# Editing a minibinder against an RNA-binding S4 domain protein

The target was an RNA-binding S4 domain-containing protein from Pseudomonadota.

Target sequence: MNDDAETRIDKWLWAARFFKTRGLAKTAIDGGHVHINGTRAKPARCVHPGDTLDLTIGERKITLVVAGLSNTRGPAPVAQQLYAETPESLARAEAARAERRLGQPVRTGGRPTKRDRRAIHRFNEGADR

Starting binder: SPESRRMVIMIFIEFFKYYIKQNKIKGAKHYYRKMKKRAKYFAKKYGDKEIAEEFKEVERLLQ

The two are predicted to dock like this:
């Protein structure tokens, strides 16, 4: 599209669907959870194709390369065209998913969730609720 | 810019080759899918022989 257009990193993160709102993206940036090319980002900093972003979202650490810019938030397939996660970051995510599955009580399908921390201490194997 | 788009394509080729060298074809295909249309369009539009040659090699490595 327009290669010379500037997109603020908070808006880009929202457009790429890493955060549901720009406010949440700004909060994460202000909290130091977003780095661009190794430097802590500020919300108004612009991103460009080829930049490397390091994001911390919950327990996930994501490293990606910006592949495109957008000032609008489209559906997930469109948003996914805006970036490519690095091979190392993908390997990290796969390892984390495998470790979480091994540490979970047996349930229906697997899912990433925090519910496991809360429910299991109720001694479902013969204790109270 | 054309320079930024070229850089992104070359980065995707680098990531693709990283997985190829490790014989991890599924990982390589992930980046192939992201680069395919970009690389073909860029090579044709700008007559970029290096991108065309690199992309031909990418497709050869997937055979």
């Amino acid at each position: 599209m327009n290669d010379d257009a500037e997109t603020r990193i908070d808006k880009w993160l929202w457009a790429a669907r890493f955060f549901k709102t720009r406010g949440l993206a700004k909060t994460a940036i202000d909290g130091g959870h977003v780095h661009i090319n190794g430097t802590r980002a500020k919300p108004a900093r612009c991103v460009h194709p080829g930049d490397t972003l390091d994001l911390t979202i919950g327990e996930r650490k994501i490293t990606l390369v910006v592949a495109g810019l957008s000032n609008t938030r489209g559906p997930a397939p469109v948003a996914q065209q805006l970036y490519a996660e690095t091979p190392e970051s993908l390997a990290r995510a796969e390892a984390a998913r495998a470790e979480r599955r091994l540490g979970q009580p047996v349930r229906t399908g697997g899912r990433p969730t925090k519910r496991d921390r809360r429910a299991i201490h109720r001694f479902n194997e013969g204790a109270d609720r | 810019s054309p320079e930024s788009r070229r850089m992104v394509i070359m980065i995707f080729i680098e990531f693709f080759k990283y997985y190829i060298k490790q014989n991890k074809i599924k990982g390589a295909k992930h980046y192939y899918r992201k680069m395919k249309k970009r690389a073909k369009y860029f090579a044709k539009k700008y007559g970029d022989k290096e991108i065309a040659e690199e992309f031909k090699e990418v497709e050869r490595l997937l055979q």

All structures here came from modelling, and every effect on binding was predicted from them rather than measured.

Mutant 1. S4E and F15W changed the binder's first helix, where S4 lay against the target's P49 and F15 against its V65, T86 and P87. The predicted binding outcome, compared with the starting design, was a gain, and this mutant became the incumbent, the best design so far. E4 touched H48 as well as P49, while W15 kept the same three partners. The binder shifted, bringing its R38 against the target's A67 and taking its I11 off V65. The larger tryptophan ring may have covered that mostly nonpolar patch better, but the gain could have come from either edit.

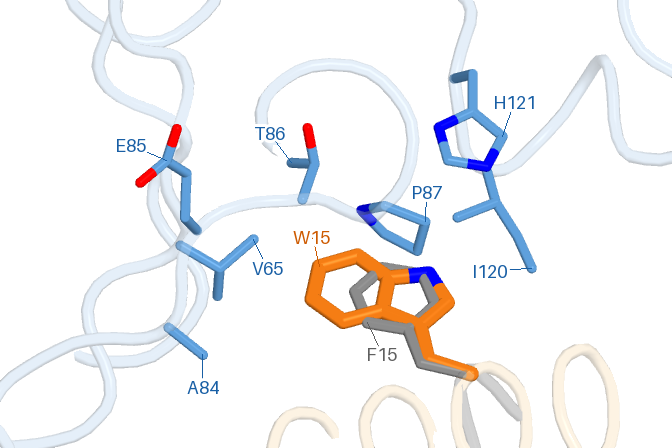
F15W near target V65, T86 and P87, with the old binder laid onto the new pose, the old side chain in gray, the new one in orange and target residues in blue. In every panel, a dashed line is a polar contact in that particular model; the text follows the consensus of the predictions, so the two can differ.

Mutant 2. R5N and M7R also fell in the first helix. R5 had formed a salt bridge with the target's D3, and M7 had only grazed its P49 and G50. There was reason to expect that the pair made binding stronger, so both edits were carried forward. The binder moved again, with N5 just brushing P49 and R7 just brushing G50. These faint contacts do not explain the gain, though the salt bridge was evidently dispensable.

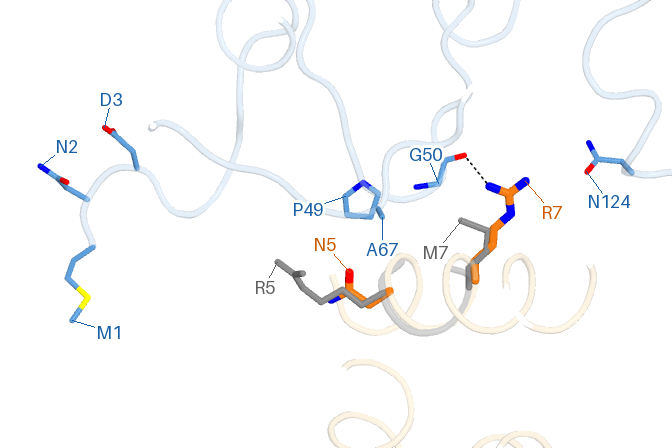
R5N and M7R, with target residues including D3, P49 and G50.

Mutant 3. E14M replaced a first-helix residue with no lasting target contact, and R38E replaced a second-helix arginine that hydrogen bonded to the backbone of the target's Q81. Together they were predicted to destabilize the complex severely. The binder could not be placed reliably. Glutamate cannot donate a hydrogen bond to a backbone carbonyl as arginine can, which made R38E a suspect, though this pair could not settle the matter.

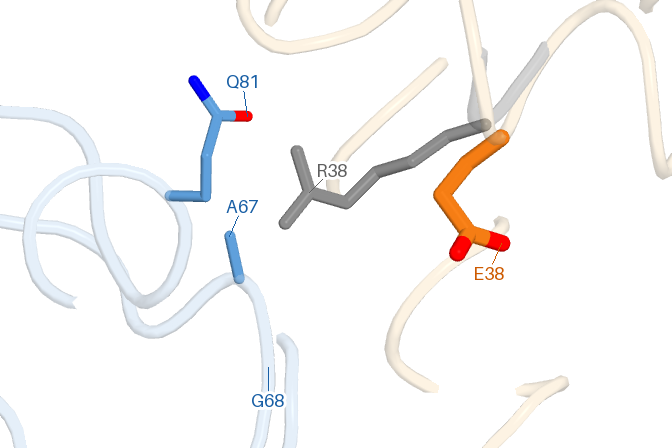
R38E near target A67, G68 and Q81, with the mutant laid onto the earlier design's pose.

Mutant 4. E4I and R38F put hydrophobic side chains in place of E4, which rested against the target's H48 and P49, and R38, the partner of Q81. In the model, this mutant performed far worse than the incumbent. Its position on the target was uncertain. Phenylalanine has no polar group to offer the Q81 backbone, but the isoleucine may also have been costly.

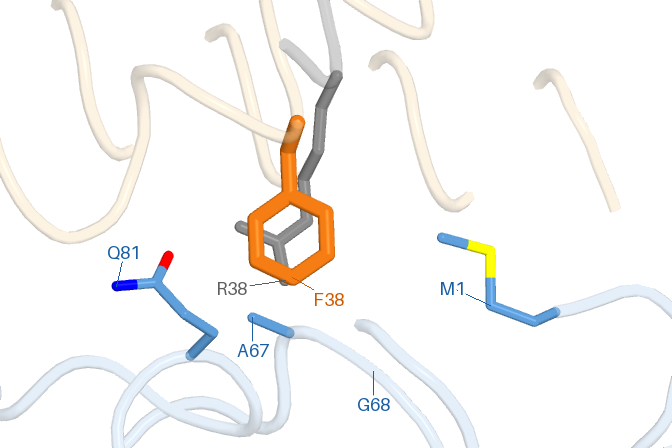
R38F with target M1, A67, G68 and Q81.

Mutant 5. P2A changed a proline at the start of the first helix that made no regular contact with the target. The binder bearing it was predicted to engage the target about as tightly as the incumbent, and the edit was not kept. A2 also stayed clear of the target, so the proline ring seemed to matter little here.

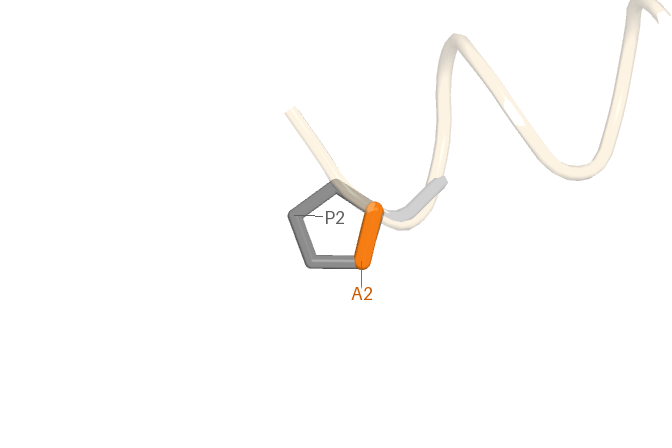
P2A, with no target residue close enough to draw.

Mutant 6. I25L swapped one branched hydrophobic residue for another in the second helix, at a position away from the interface. The computed outcome was a wash, and the incumbent stayed. L25 made no lasting contact either, as might be expected of so mild a change.

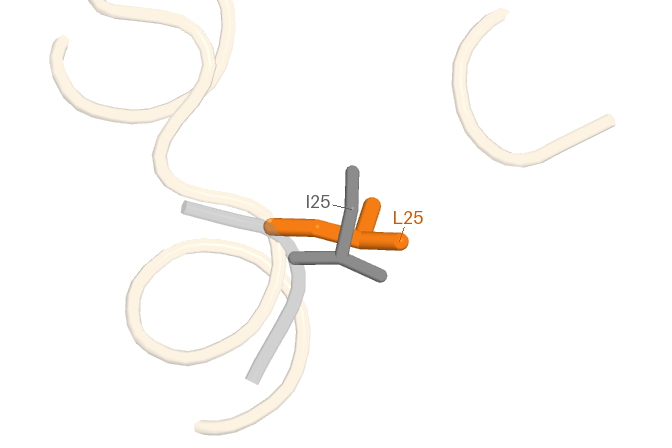
I25L, with no target residue within drawing range.

Mutant 7. V8G and Y19F trimmed two first-helix side chains. V8 had nestled against the target's P49 and A67, and Y19 against its P87. There was reason to expect much weaker binding from this pair. No dependable binding arrangement emerged. Glycine removes the valine's packing surface and tends to loosen helices, so it seems the likelier cause, but the loss of the tyrosine hydroxyl was not tested separately.

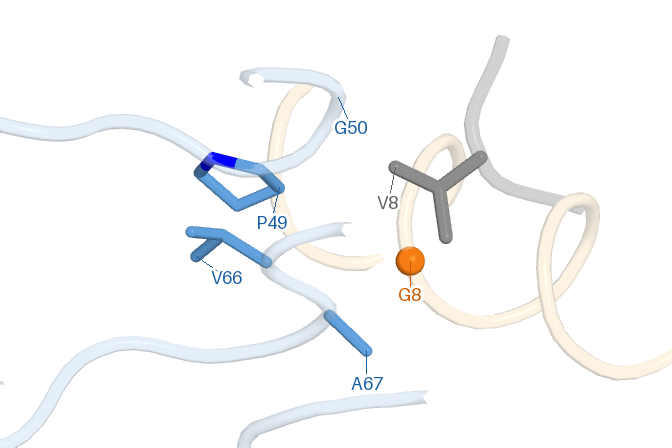
V8G with target P49, G50, V66 and A67.

Mutant 8. E4K reversed the charge beside the target's H48 and P49, while R7A shortened a side chain that skimmed G50. The pair was predicted to leave the stability of the complex about unchanged, and neither edit was kept. The binder shifted, K4 retained both partners, and A7 lost touch with the target. Unless the edits offset each other, position 4 may have depended more on a long side chain than on the sign of its charge.

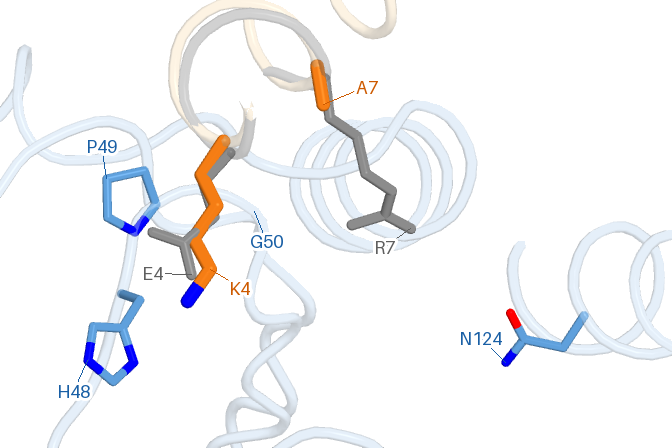
E4K and R7A, with target residues including H48, P49 and G50.

Mutant 9. Y31Q and R33K altered the second helix. Y31 had lain against the target's A84 and P87 and hydrogen bonded to the E85 backbone, whereas R33 had only brushed Q81. This mutant was predicted to perform far worse than the incumbent. Modelling gave no trustworthy placement. Glutamine can form hydrogen bonds but lacks tyrosine's ring and reach, a plausible cause, although R33K may have contributed.

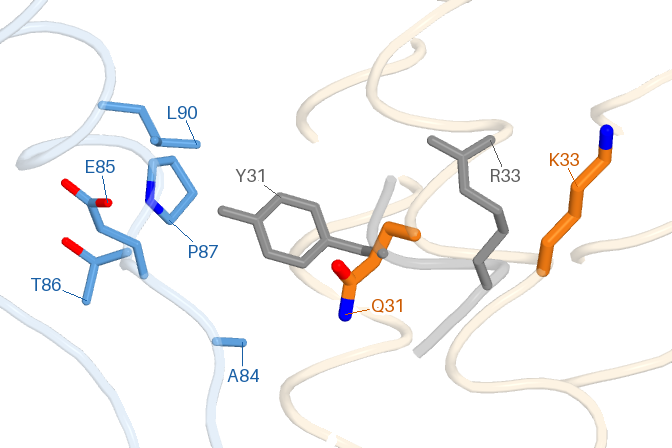
Y31Q and R33K laid onto the earlier design's pose, with target residues including A84, E85 and P87.

Mutant 10. R38E was tried alone, replacing the arginine bonded to the target's Q81 backbone. This binder was expected to engage the target far less tightly than the incumbent. E38 touched the target's M1 and lost the hydrogen bond. The edit was thus enough for a large loss without E14M, probably because a carboxylate is a poor partner for a backbone carbonyl.

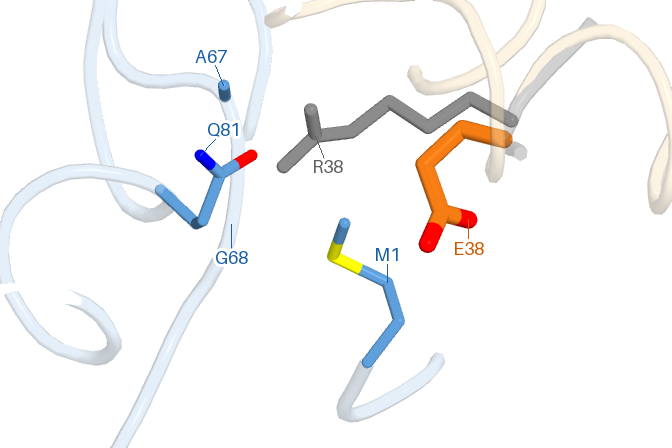
R38E with target M1, A67, G68 and Q81.

Mutant 11. E4V changed the residue beside the target's H48 and P49, and Y31H changed the tyrosine that met A84, E85 and P87. The predicted binding outcome was a heavy loss against the incumbent. The binder had no well-defined position. Histidine may have been too short to combine packing with the E85 hydrogen bond, but the valine's share of the loss is unknown.

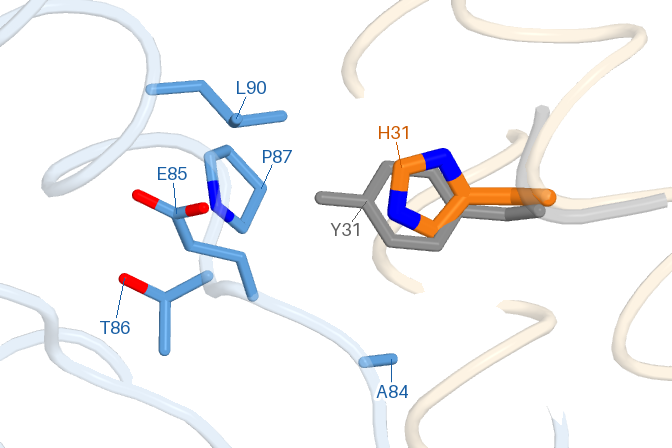
Y31H near target A84, E85 and P87, with the mutant laid onto the earlier design's pose.

Mutant 12. R7Y and R38H replaced two arginines, one skimming the target's G50 and the other bonded to its Q81 backbone. There was reason to expect that they made binding much weaker. Yet Y7 settled against G50, and H38 kept the hydrogen bond. The contacts do not account for the loss, and they suggest that preserving the Q81 bond was no guarantee.

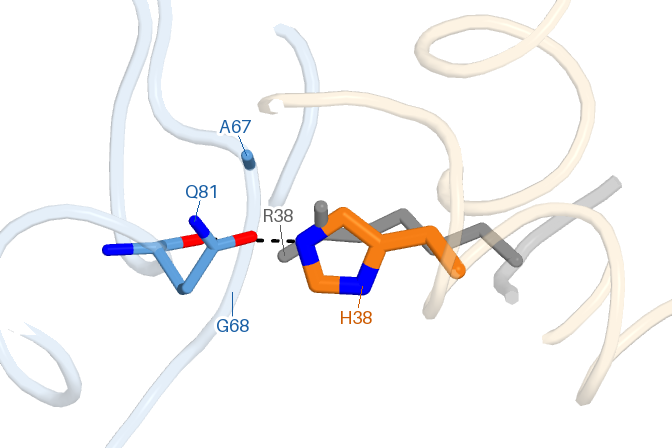
R38H with target A67, G68 and Q81.

Mutant 13. E14R changed a residue outside the interface. K34R changed a second-helix lysine that hydrogen bonded to the backbones of the target's Q80 and Y83 and leaned on A84. The pair was predicted to destabilize the complex and was dropped. R14 made no regular contact, while R34 bonded to Q81 and Y83. The binder's R38 switched from the Q81 backbone to that of A67, its F12 left A67, and its Y31 left A84. Arginine's broader tip may have upset an arrangement that suited lysine, though E14R cannot be excluded.

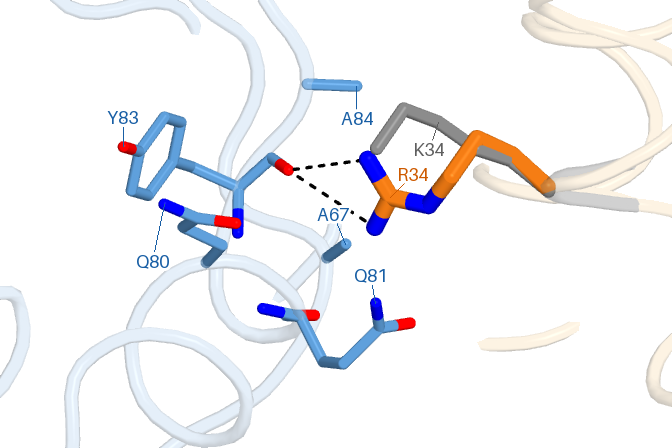
K34R near target Q80, Q81, Y83 and A84, with the old binder laid onto the new pose.

Mutant 14. R38Y put a tyrosine in place of the arginine bonded to the target's Q81 backbone. In the model, it performed better than the incumbent and took its place. Y38 kept that hydrogen bond and also lay against M1 and A67. As the binder shifted, its Y31 reached the target's L90, its R33 backbone bonded to Q81, and its E4 left H48. Tyrosine probably suited the site by combining a packing ring with a far-reaching hydrogen-bond donor. Glutamate offers neither, phenylalanine lacks the donor, and histidine is shorter, although those last two were tested only alongside other edits.

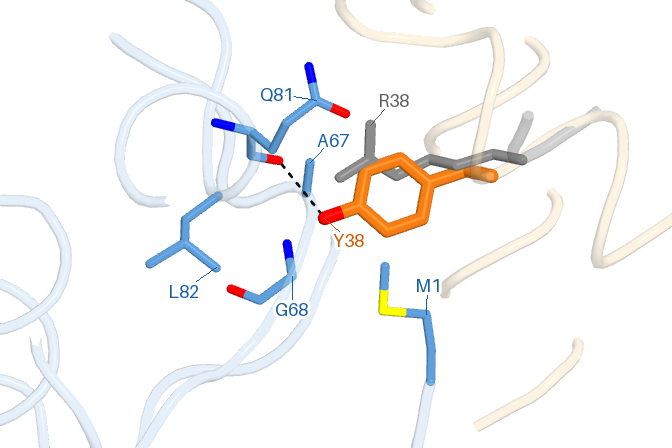
R38Y, with target residues including M1, A67 and Q81.

Mutant 15. S1Y and E4Y added two rings at the binder's N-terminal end, where S1 grazed the target's D3 and E4 rested on P49. This binder was predicted to engage the target far less tightly than the incumbent. It could not be positioned with confidence. Crowding at this edge of the interface is one possibility, but neither tyrosine was isolated.

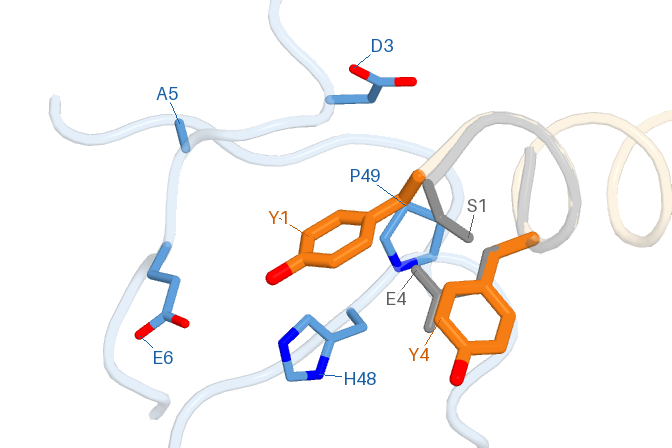
S1Y and E4Y near target D3, H48 and P49, with the mutant laid onto the earlier design's pose.

Mutant 16. P2D changed the proline that, in this incumbent, lightly touched the target's D3. The computed binding outcome was a large loss. D2 made no lasting contact. The binder's E4 regained H48, but the contacts of Y31 with L90, R33 with Q81 and Y38 with M1 all disappeared. Since alanine had been tolerated in an earlier incumbent, repulsion between the new aspartate and D3 seems a likelier cause than removal of the proline.

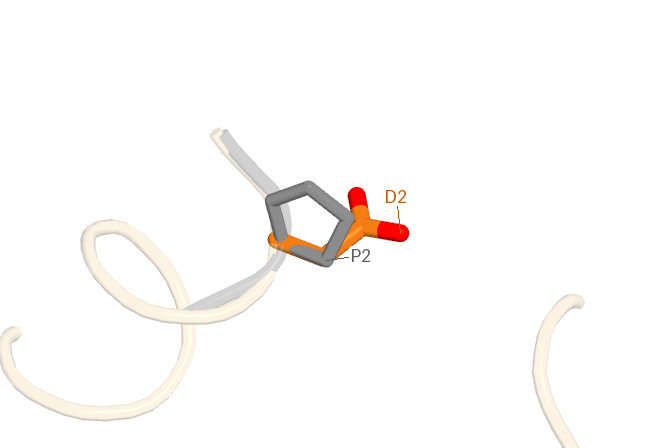
P2D, with the old binder laid onto the new pose and no target residue close enough to draw.

Mutant 17. R33S shortened the second-helix residue whose backbone hydrogen bonded to the target's Q81. There was reason to expect weaker binding, and the incumbent stayed. S33 kept the bond and the binder's E4 regained H48, so the contacts offer no explanation. Serine's weaker preference for helices may have played a part.

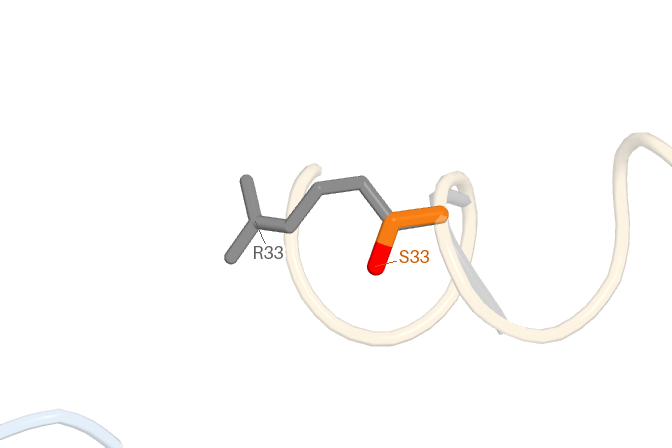
R33S, with the old binder laid onto the new pose and no target residue near enough to show.

The best design overall was mutant 14, carrying S4E, R5N, M7R, F15W and R38Y. It was predicted to bind far better than the starting design, with a confidently modelled interface.

Final binder: SPEENRRVIMIFIEWFKYYIKQNKIKGAKHYYRKMKKYAKYFAKKYGDKEIAEEFKEVERLLQ

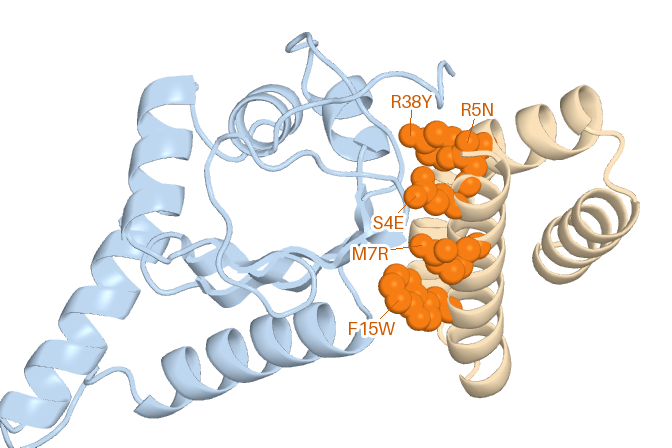
The whole final complex, with the target in pale blue, the binder in pale orange and the side chains that differ from the start as orange spheres.

For this target, the predictions favored a binder that combined nonpolar packing with hydrogen bonds to the target's backbone. On the first helix, that meant hydrophobic V8 and F12 over the target's P49, A67 and A84, and aromatic W15 and Y19 around its V65, T86 and P87, though none was tested alone. Position 4, beside P49, accommodated long charged side chains.

On the second helix, the predictions favored tyrosines that could both pack and hydrogen bond: Y31 for the target's A84, E85, P87 and L90, and Y38 for its M1, A67 and Q81. Between them, lysine at 34 served the Q80 and Y83 backbones, and arginine was preferred to serine at 33.

The clearest things to avoid, each predicted to hurt on its own, were glutamate at 38, aspartate at 2 and serine at 33. Glycine at 8, glutamine or histidine at 31, arginine at 34, phenylalanine or histidine at 38, and isoleucine, valine or tyrosine at 4 appeared only in losing pairs, so they call for caution on weaker evidence.